A tryptophan on one of the target's helices offers a binder a broad aromatic face to pack against and a ring NH that can donate a hydrogen bond. The target is the methylated-DNA--protein-cysteine methyltransferase of Arachidicoccus soli, or possibly one domain of it, and the binder is a nanobody. All structures and binding effects here are predicted by computation rather than measured in a laboratory.

Target sequence: MIFRRKQSNIAFSKKSSISRYYITFTKDTMLYYSYIETPVGLMQIEANEVATTSILFVDEKEDDIEESSLTKMAAKQLNEYFDKKRKSFNIPLAIDGSAFQQSVWEHVEGIPFGKTATYLHVSKQLNNAGSVRAVGAANGKNRFAIVIPCHRVIAANGGLTGYAWGLWRKEWLLQHEGVIKQTKLFD

Starting nanobody: QVQLQESGGGLVQAGGSLRLSCAASGTTISNYPNGWYRQAPGKEREFVATISKGGNKFYADSVKGRFTISRDNAKNTVYLQMNSLKPEDTAVYYCAVFGNGPHSQEYWGQGTQVTVSS

In silico complex, binder last:
Amino acid sequence: MIFRRKQSNIAFSKKSSISRYYITFTKDTMLYYSYIETPVGLMQIEANEVATTSILFVDEKEDDIEESSLTKMAAKQLNEYFDKKRKSFNIPLAIDGSAFQQSVWEHVEGIPFGKTATYLHVSKQLNNAGSVRAVGAANGKNRFAIVIPCHRVIAANGGLTGYAWGLWRKEWLLQHEGVIKQTKLFD
Amino acid sequence: QVQLQESGGGLVQAGGSLRLSCAASGTTISNYPNGWYRQAPGKEREFVATISKGGNKFYADSVKGRFTISRDNAKNTVYLQMNSLKPEDTAVYYCAVFGNGPHSQEYWGQGTQVTVSS
Repeated sequence: MIFRRKQSNIAFSKKSSISRYYITFTKDTMLYYSYIETPVGLMQIEANEVATTSILFVDEKEDDIEESSLTKMAAKQLNEYFDKKRKSFNIPLAIDGSAFQQSVWEHVEGIPFGKTATYLHVSKQLNNAGSVRAVGAANGKNRFAIVIPCHRVIAANGGLTGYAWGLWRKEWLLQHEGVIKQTKLFD
Repeated sequence: QVQLQESGGGLVQAGGSLRLSCAASGTTISNYPNGWYRQAPGKEREFVATISKGGNKFYADSVKGRFTISRDNAKNTVYLQMNSLKPEDTAVYYCAVFGNGPHSQEYWGQGTQVTVSS
């Protein structure tokens, strides 16, 4: 991991569908947790006082956790997504990653509910700054399941190829969003 | 060697009921999400129901109120009670056990045919 100072990465760039904070939290920051049970497993929402720091699939709840208004708000939005009452999110995110990773996630965030993009399309949107493989690797480091919708990025032949939380979840999420899978090419 | 064995499929008249069973070996299914999926001829496999590790139950809209998923942890078995069956429910029904975490694995049964006649 490349160590770097984060002042230049604190950005108040906002998109119409999501508010974003590019911040890092300091050591000893109080962390808050909420959990939701979903058709695709248990999700943990982690936040500091300012922004959501991760949204992950986990095996079990942590002991001795405290909720915050922010984790509860994110949990509500995710429950609404699973209930088909929400198609976009308004959750403050604490983004931590390389400049390349952040640029990938920013483009991926723009893919609407029920739509997909290819890894190649994303690479081209970055002026080929990274290869298709590098885009896939950046998606594998996504810490915000569903809210940064890397499940919407697929291979050119329609193959799902990979997902940080398992291909069965990627398939489920795409079907939930009404995406019809493209027939796979021969091996 | 995780193995999933479905049973309970068959031919039933519309409005009838069936209970599917999925007996598992090689894993403790209560540690993971378990699900039922179905595939009709010419269609993609679709979600029917899931029971979470914590016992919470989720259903596709097309089956809510008619189907009930349940799990017997002592028998390591997941069930699908199907009531008020419609011809549209005709499909091969698959049980599945999904792993947790970032490297989740998925295990599928062989499927059991359910045919609902009008």

Numbering runs sequentially along each chain, with no antibody scheme. The tryptophan is the target's Trp168, and at the start the binder's CDR3 meets it through Phe98, Ser104 and Glu106. CDR2 lies along the target's Glu37, Thr38 and Pro39, while framework Phe47 rests on the target's Trp172. Every substitution is in the binder, and each variant is built from and compared with the working design, the best one so far.

The first variant combines I29V and P33L in CDR1 with S52T in CDR2, and is predicted to strengthen binding greatly. Pro33 only grazes the target's Gly41, whereas leucine reaches its Val40 and Trp168, nonpolar partners that suit an aliphatic side chain. Thr52 keeps serine's hydrogen bond to the target's Glu37 and, with an extra methyl group, also packs against it. Position 29 makes no steady contact either way. The added packing plausibly explains the gain, though no substitution is tested alone. This becomes the working design.

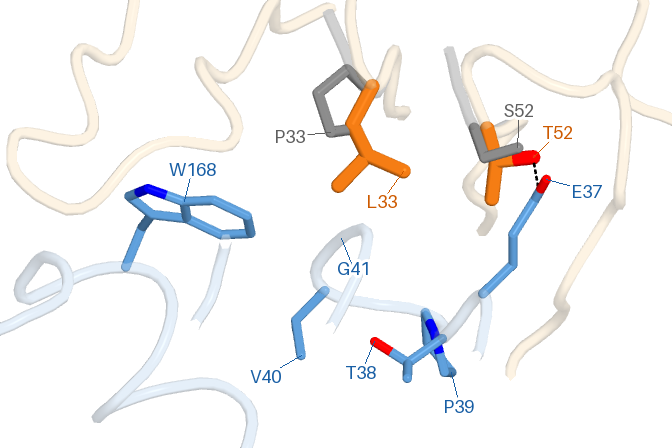
P33L and S52T beside target residues Glu37, Val40 and Trp168, with old side chains in gray, new ones in orange and the target's residues in blue. Dashes in these pictures mark polar contacts in a single prediction; the description keeps to bonds found in a majority of the models.

With K53Y and G54H in CDR2 and P102F in CDR3, binding is predicted to weaken sharply. Yet each new ring finds a partner on the target: Tyr53 lies against Leu42, His54 hydrogen-bonds to Glu37, and Phe102 touches Leu56 and Trp165. Removing a lysine near the target's acidic Asp59 and Glu60 may cost something, but the contacts do not explain the loss. The working design stays.

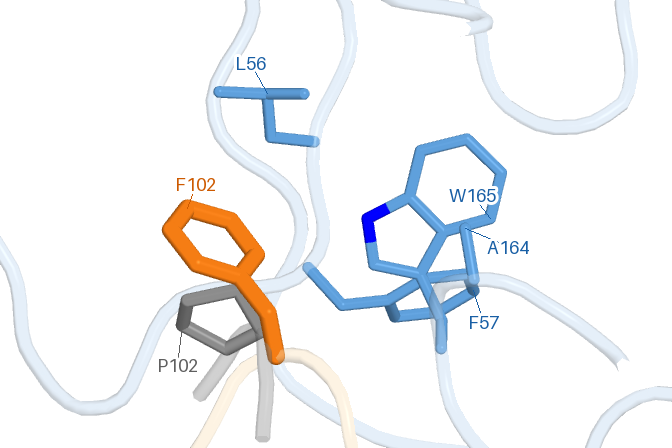
P102F with the target's Leu56, Phe57, Ala164 and Trp165.

Pairing L33W with F58L in CDR2 is predicted to weaken binding severely. The variant cannot be placed on the target with confidence, so only the old contacts guide us. Tryptophan may be too large for leucine's place against the target's Val40 and Trp168, and Leu58 lacks the flat ring that covers its Thr38 and Pro39. Neither substitution is kept.

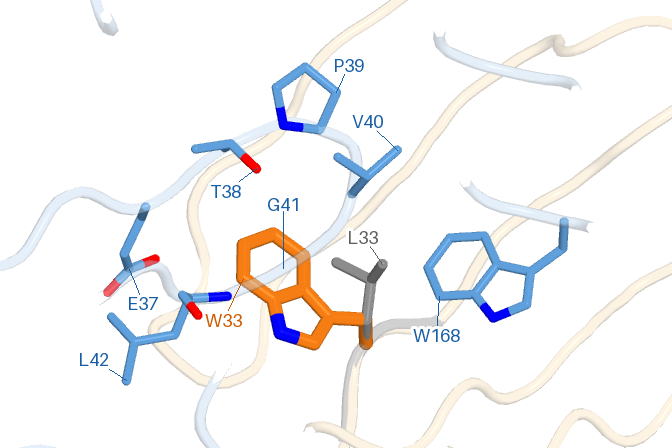
L33W laid onto the earlier design's pose, near the target's Val40, Gly41 and Trp168.

N100Q and P102K, both in CDR3, are predicted to strengthen binding. Asn100 packs against the target's Asp59; glutamine, one methylene longer, hydrogen-bonds to the Asp59 backbone and lies against Leu42, while the main-chain bond to Arg169 survives. Pro102 merely brushes the target, but Lys102 packs on its Trp165 and makes a backbone-to-backbone hydrogen bond with its Phe57. Proline has no amide hydrogen and restricts the chain, so replacing it may help that pairing form. The binder's Thr50 also gains packing on the target's Pro39. Both substitutions join the working design.

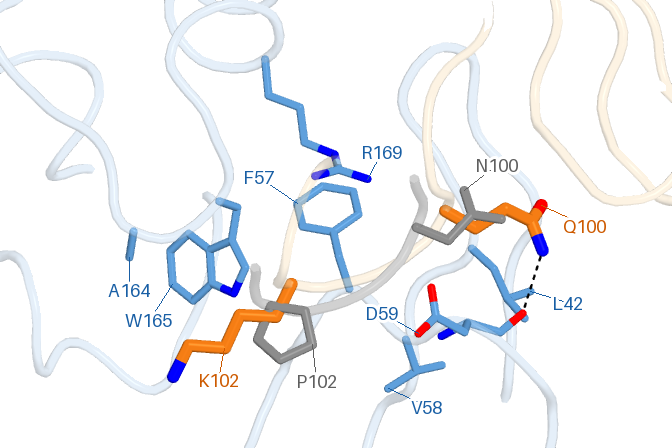
N100Q and P102K among the target's Leu42, Phe57, Asp59, Trp165 and Arg169.

Next come N31R in CDR1, G54Y and, in CDR3, G101A, which together are predicted to weaken binding. Position 31 stays out of steady contact. Tyr54 reaches the target's Glu37, Leu42 and Lys61, and Ala101 adds packing on its Phe57 and Val58 while retaining glycine's backbone bonds to Asp59 and Arg169. However, the binder's Gly99 loses its bond to Arg169, Gln100 its bond to the Asp59 backbone, and Thr50 its packing on Pro39. The new contacts seem a poor exchange, and the variant is dropped.

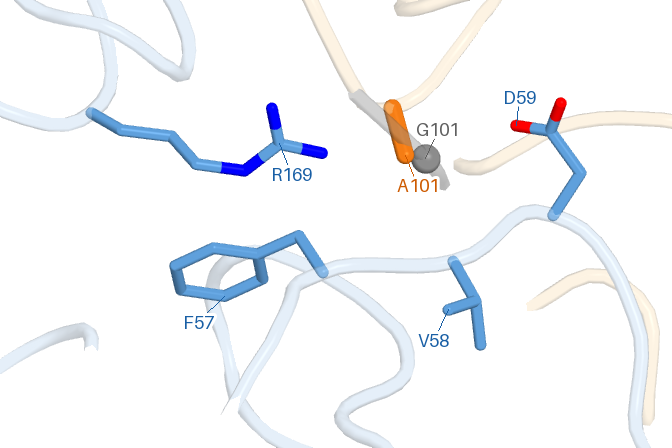
G101A beside the target's Phe57, Val58, Asp59 and Arg169.

Binding is predicted to weaken greatly with G55A, F58W and G99Q. Trp58 covers the same target residues as phenylalanine, Glu37 to Pro39, but nearby Thr50 loses both its packing and its hydrogen bond to Pro39. Ala55 has no steady partner. In CDR3, Gln99 only skims the target's Asp59 and gives up glycine's backbone bond to Arg169. Extra bulk may shift both loops, and the working design is unchanged.

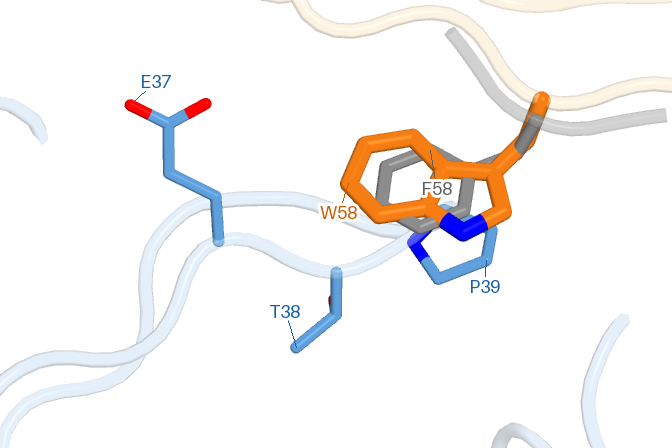
F58W against the target's Glu37, Thr38 and Pro39.

The CDR3 substitutions F98R, K102R and S104G are predicted to weaken binding. Arg98 still lies on the target's Trp168, though it brings a charge close to that residue's neighbour, Arg169. Arg102 loses lysine's backbone bond to Phe57 and most of its contact with Trp165, so keeping the charge does not keep the fit. Gly104 has no hydroxyl, and serine's hydrogen bonds to Trp168 and Arg169 disappear. This variant cannot separate the three effects, and it is set aside.

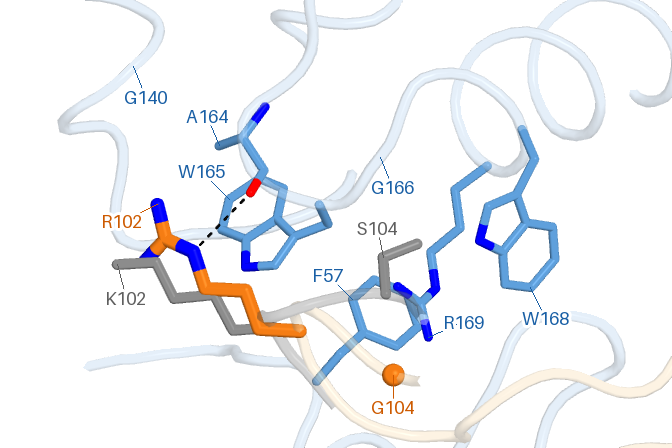
K102R and S104G near the target's Phe57, Trp165, Trp168 and Arg169.

G101A returns with K57T in CDR2, and the pair is predicted to weaken binding. The binder's position 57 has no steady contact before or after, which directs suspicion to the alanine. Ala101 keeps the backbone bond to the target's Asp59 but loses the one to Arg169, and its neighbours Gln100 and Lys102 lose their bonds to the backbones of Asp59 and Phe57. Glycine can take conformations that other residues find costly, and this loop may need one. Both substitutions are left behind.

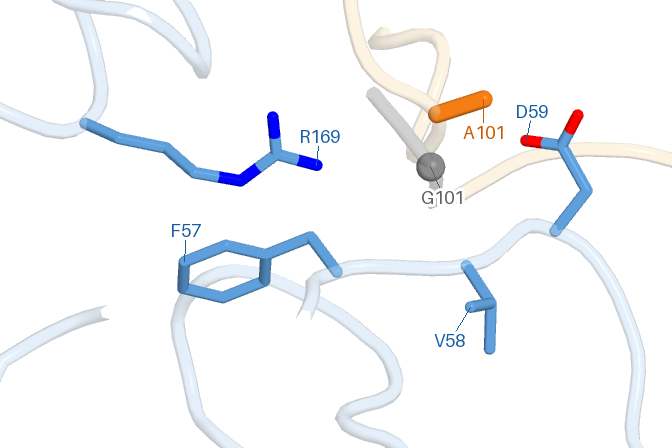
G101A with target residues Phe57, Val58, Asp59 and Arg169.

Combining G54Y, G101A and Q105P is predicted to weaken binding drastically. No reliable pose emerges. The first two have already appeared together in a variant that does have one, so proline is a suspect: although Gln105 makes no steady target contact, constraining the backbone there could distort CDR3. The working design stands.

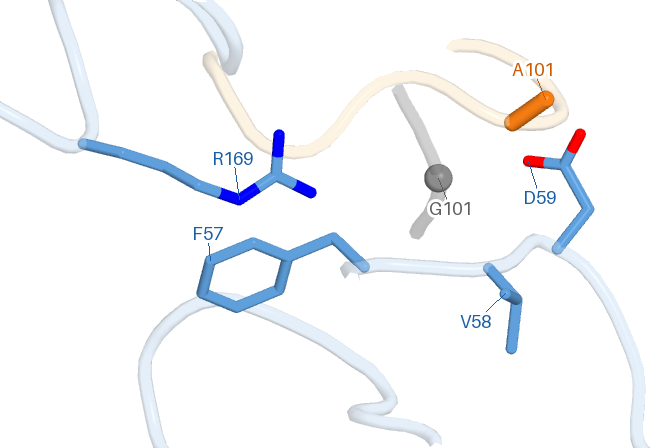
G101A laid onto the earlier design's pose, beside the target's Phe57, Asp59 and Arg169.

N56K in CDR2, together with G101A, is predicted to weaken binding by a wide margin. Lysine might seem a natural partner for the target's Glu37, but it only packs there, losing asparagine's hydrogen bond and forming no salt bridge. Ala101 keeps its own backbone bonds and touches the target's Phe57 and Val58, yet Gln100 and Lys102 again lose their bonds to the Asp59 and Phe57 backbones. Both loops appear to suffer, and nothing is carried forward.

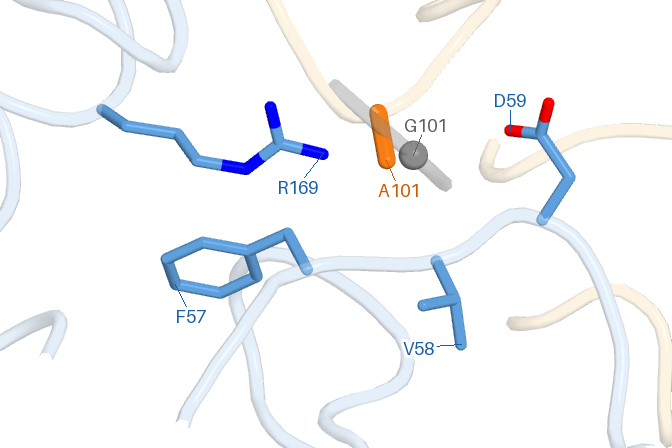
G101A and the target's Phe57, Val58, Asp59 and Arg169.

For F58T with E106D, binding is predicted to weaken steeply. The complex is too uncertain to read new contacts from. Both substitutions shorten a packing side chain: Phe58 spans the target's Glu37 to Pro39, and Glu106 in CDR3 lies against its Trp168. Either replacement may fall short of its partner, and neither is adopted.

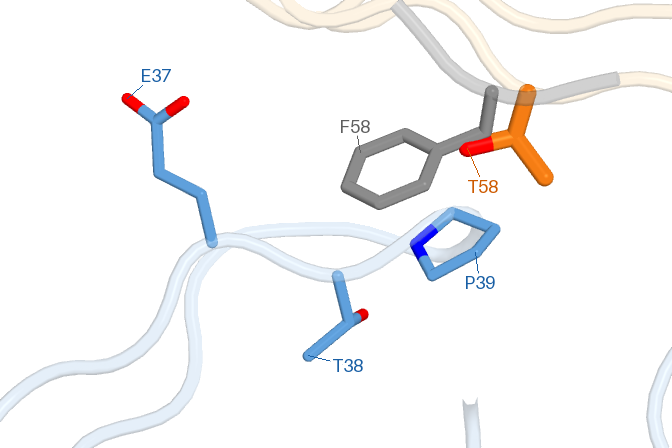
F58T by the target's Glu37, Thr38 and Pro39.

The variant carrying T50F, G54N and G101W is predicted to weaken binding greatly. It has no dependable pose. Phe50 removes the hydroxyl that bonds to the backbone of the target's Pro39, and Trp101 puts the largest side chain where glycine's main chain lies close to Asp59 and Arg169. Crowding is a reasonable guess, with the part played by Asn54 unknown. The working design is retained.

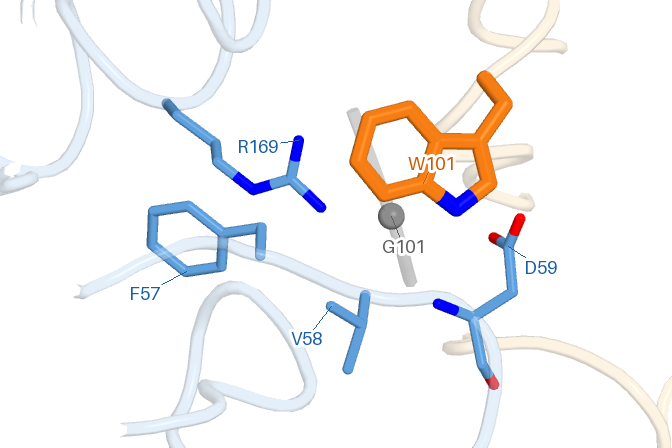
G101W laid onto the earlier design's pose, among the target's Phe57, Val58, Asp59 and Arg169.

L33Q, T52N and F98L are predicted to weaken binding substantially. Gln33 still touches the target's Val40 and adds hydrogen bonds to the backbones of Pro39 and Gly41, but it leaves Trp168. Asn52 bonds to Glu37 without threonine's packing, while Leu98 stays on Trp168. The binder's Thr50, Asn56 and Ser104 also lose hydrogen bonds. New polar contacts apparently fail to replace the nonpolar fit, and the variant is discarded.

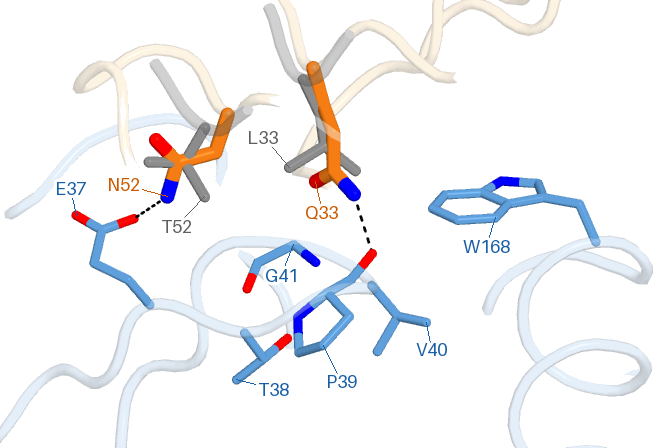
L33Q and T52N along the target's Glu37 to Gly41, with Trp168.

With G54Q and F98L, predicted binding is essentially unchanged. Gln54 packs against the target's Glu37, which glycine hardly reaches, and Leu98 takes over phenylalanine's contact with Trp168. Position 98 therefore seems not to need a ring, which suggests that the previous loss owes more to L33Q or T52N. With no clear gain, the working design stays.

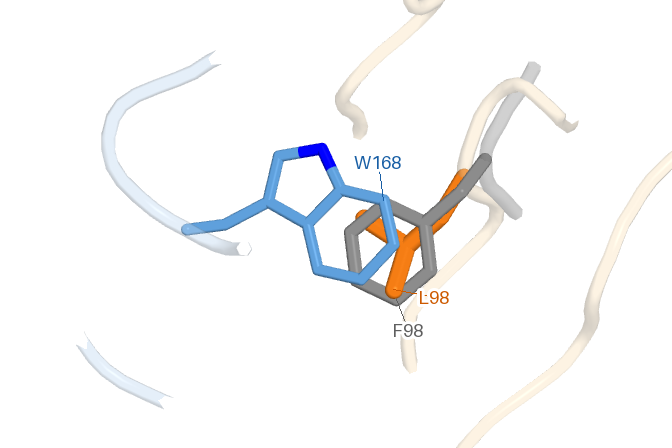
F98L against the target's Trp168.

Combining F98L with S104G also leaves predicted binding about level. Leu98 again rests on the target's Trp168, and Gly104 gives up serine's hydrogen bonds to Trp168 and Arg169. Those bonds look dispensable, although a new backbone bond between the binder's Gln100 and the target's Leu42 may compensate. The earlier loss involving S104G thus more likely comes from F98R or K102R. These substitutions are not taken up.

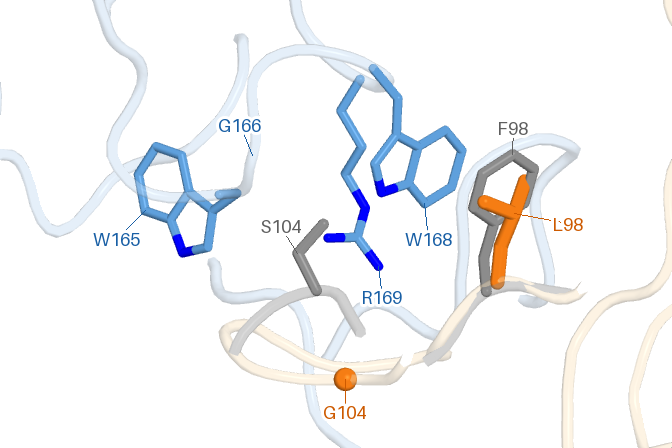
S104G and F98L near the target's Trp165, Trp168 and Arg169.

The best design overall carries I29V, P33L, S52T, N100Q and P102K. Its interface is modelled with confidence, and it is predicted to bind far more strongly than the starting nanobody.

Final sequence: QVQLQESGGGLVQAGGSLRLSCAASGTTVSNYLNGWYRQAPGKEREFVATITKGGNKFYADSVKGRFTISRDNAKNTVYLQMNSLKPEDTAVYYCAVFGQGKHSQEYWGQGTQVTVSS

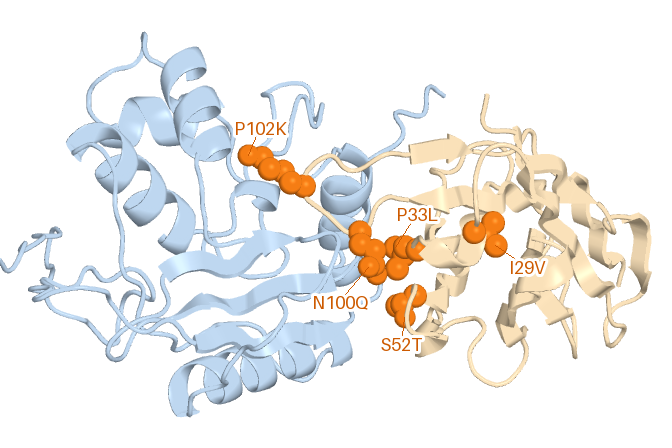
The whole final complex, with the target in pale blue, the binder in pale orange and side chains that differ from the start as orange spheres.

The predictions favor nonpolar cover for the target's Trp168: leucine at binder position 33, which also reaches Val40, and phenylalanine or leucine at 98. Along the target's Glu37 to Pro39, they favor compact hydrogen-bonding side chains, Thr50, Thr52 and Asn56, beside the ring of Phe58. In CDR3 they favor Gly99, Gln100, Gly101 and Lys102, a stretch that bonds largely through its main chain to the target's Phe57, Asp59 and Arg169. The binder's Phe47 on Trp172 and its salt bridges from Arg45 to Glu171, Lys53 to Glu60 and Asp61 to Lys84 complete the modelled interface, though their individual worth is untested.

Because the substitutions come in groups, the warnings are inferences. The predictions disfavor adding a side chain at 99 or 101, replacing Phe58, placing a bulky or polar residue at 33, and putting arginine at 98 together with 102. Above all, they disfavor new contacts that come at the expense of the hydrogen bonds between the CDR3 loop and the target's backbone.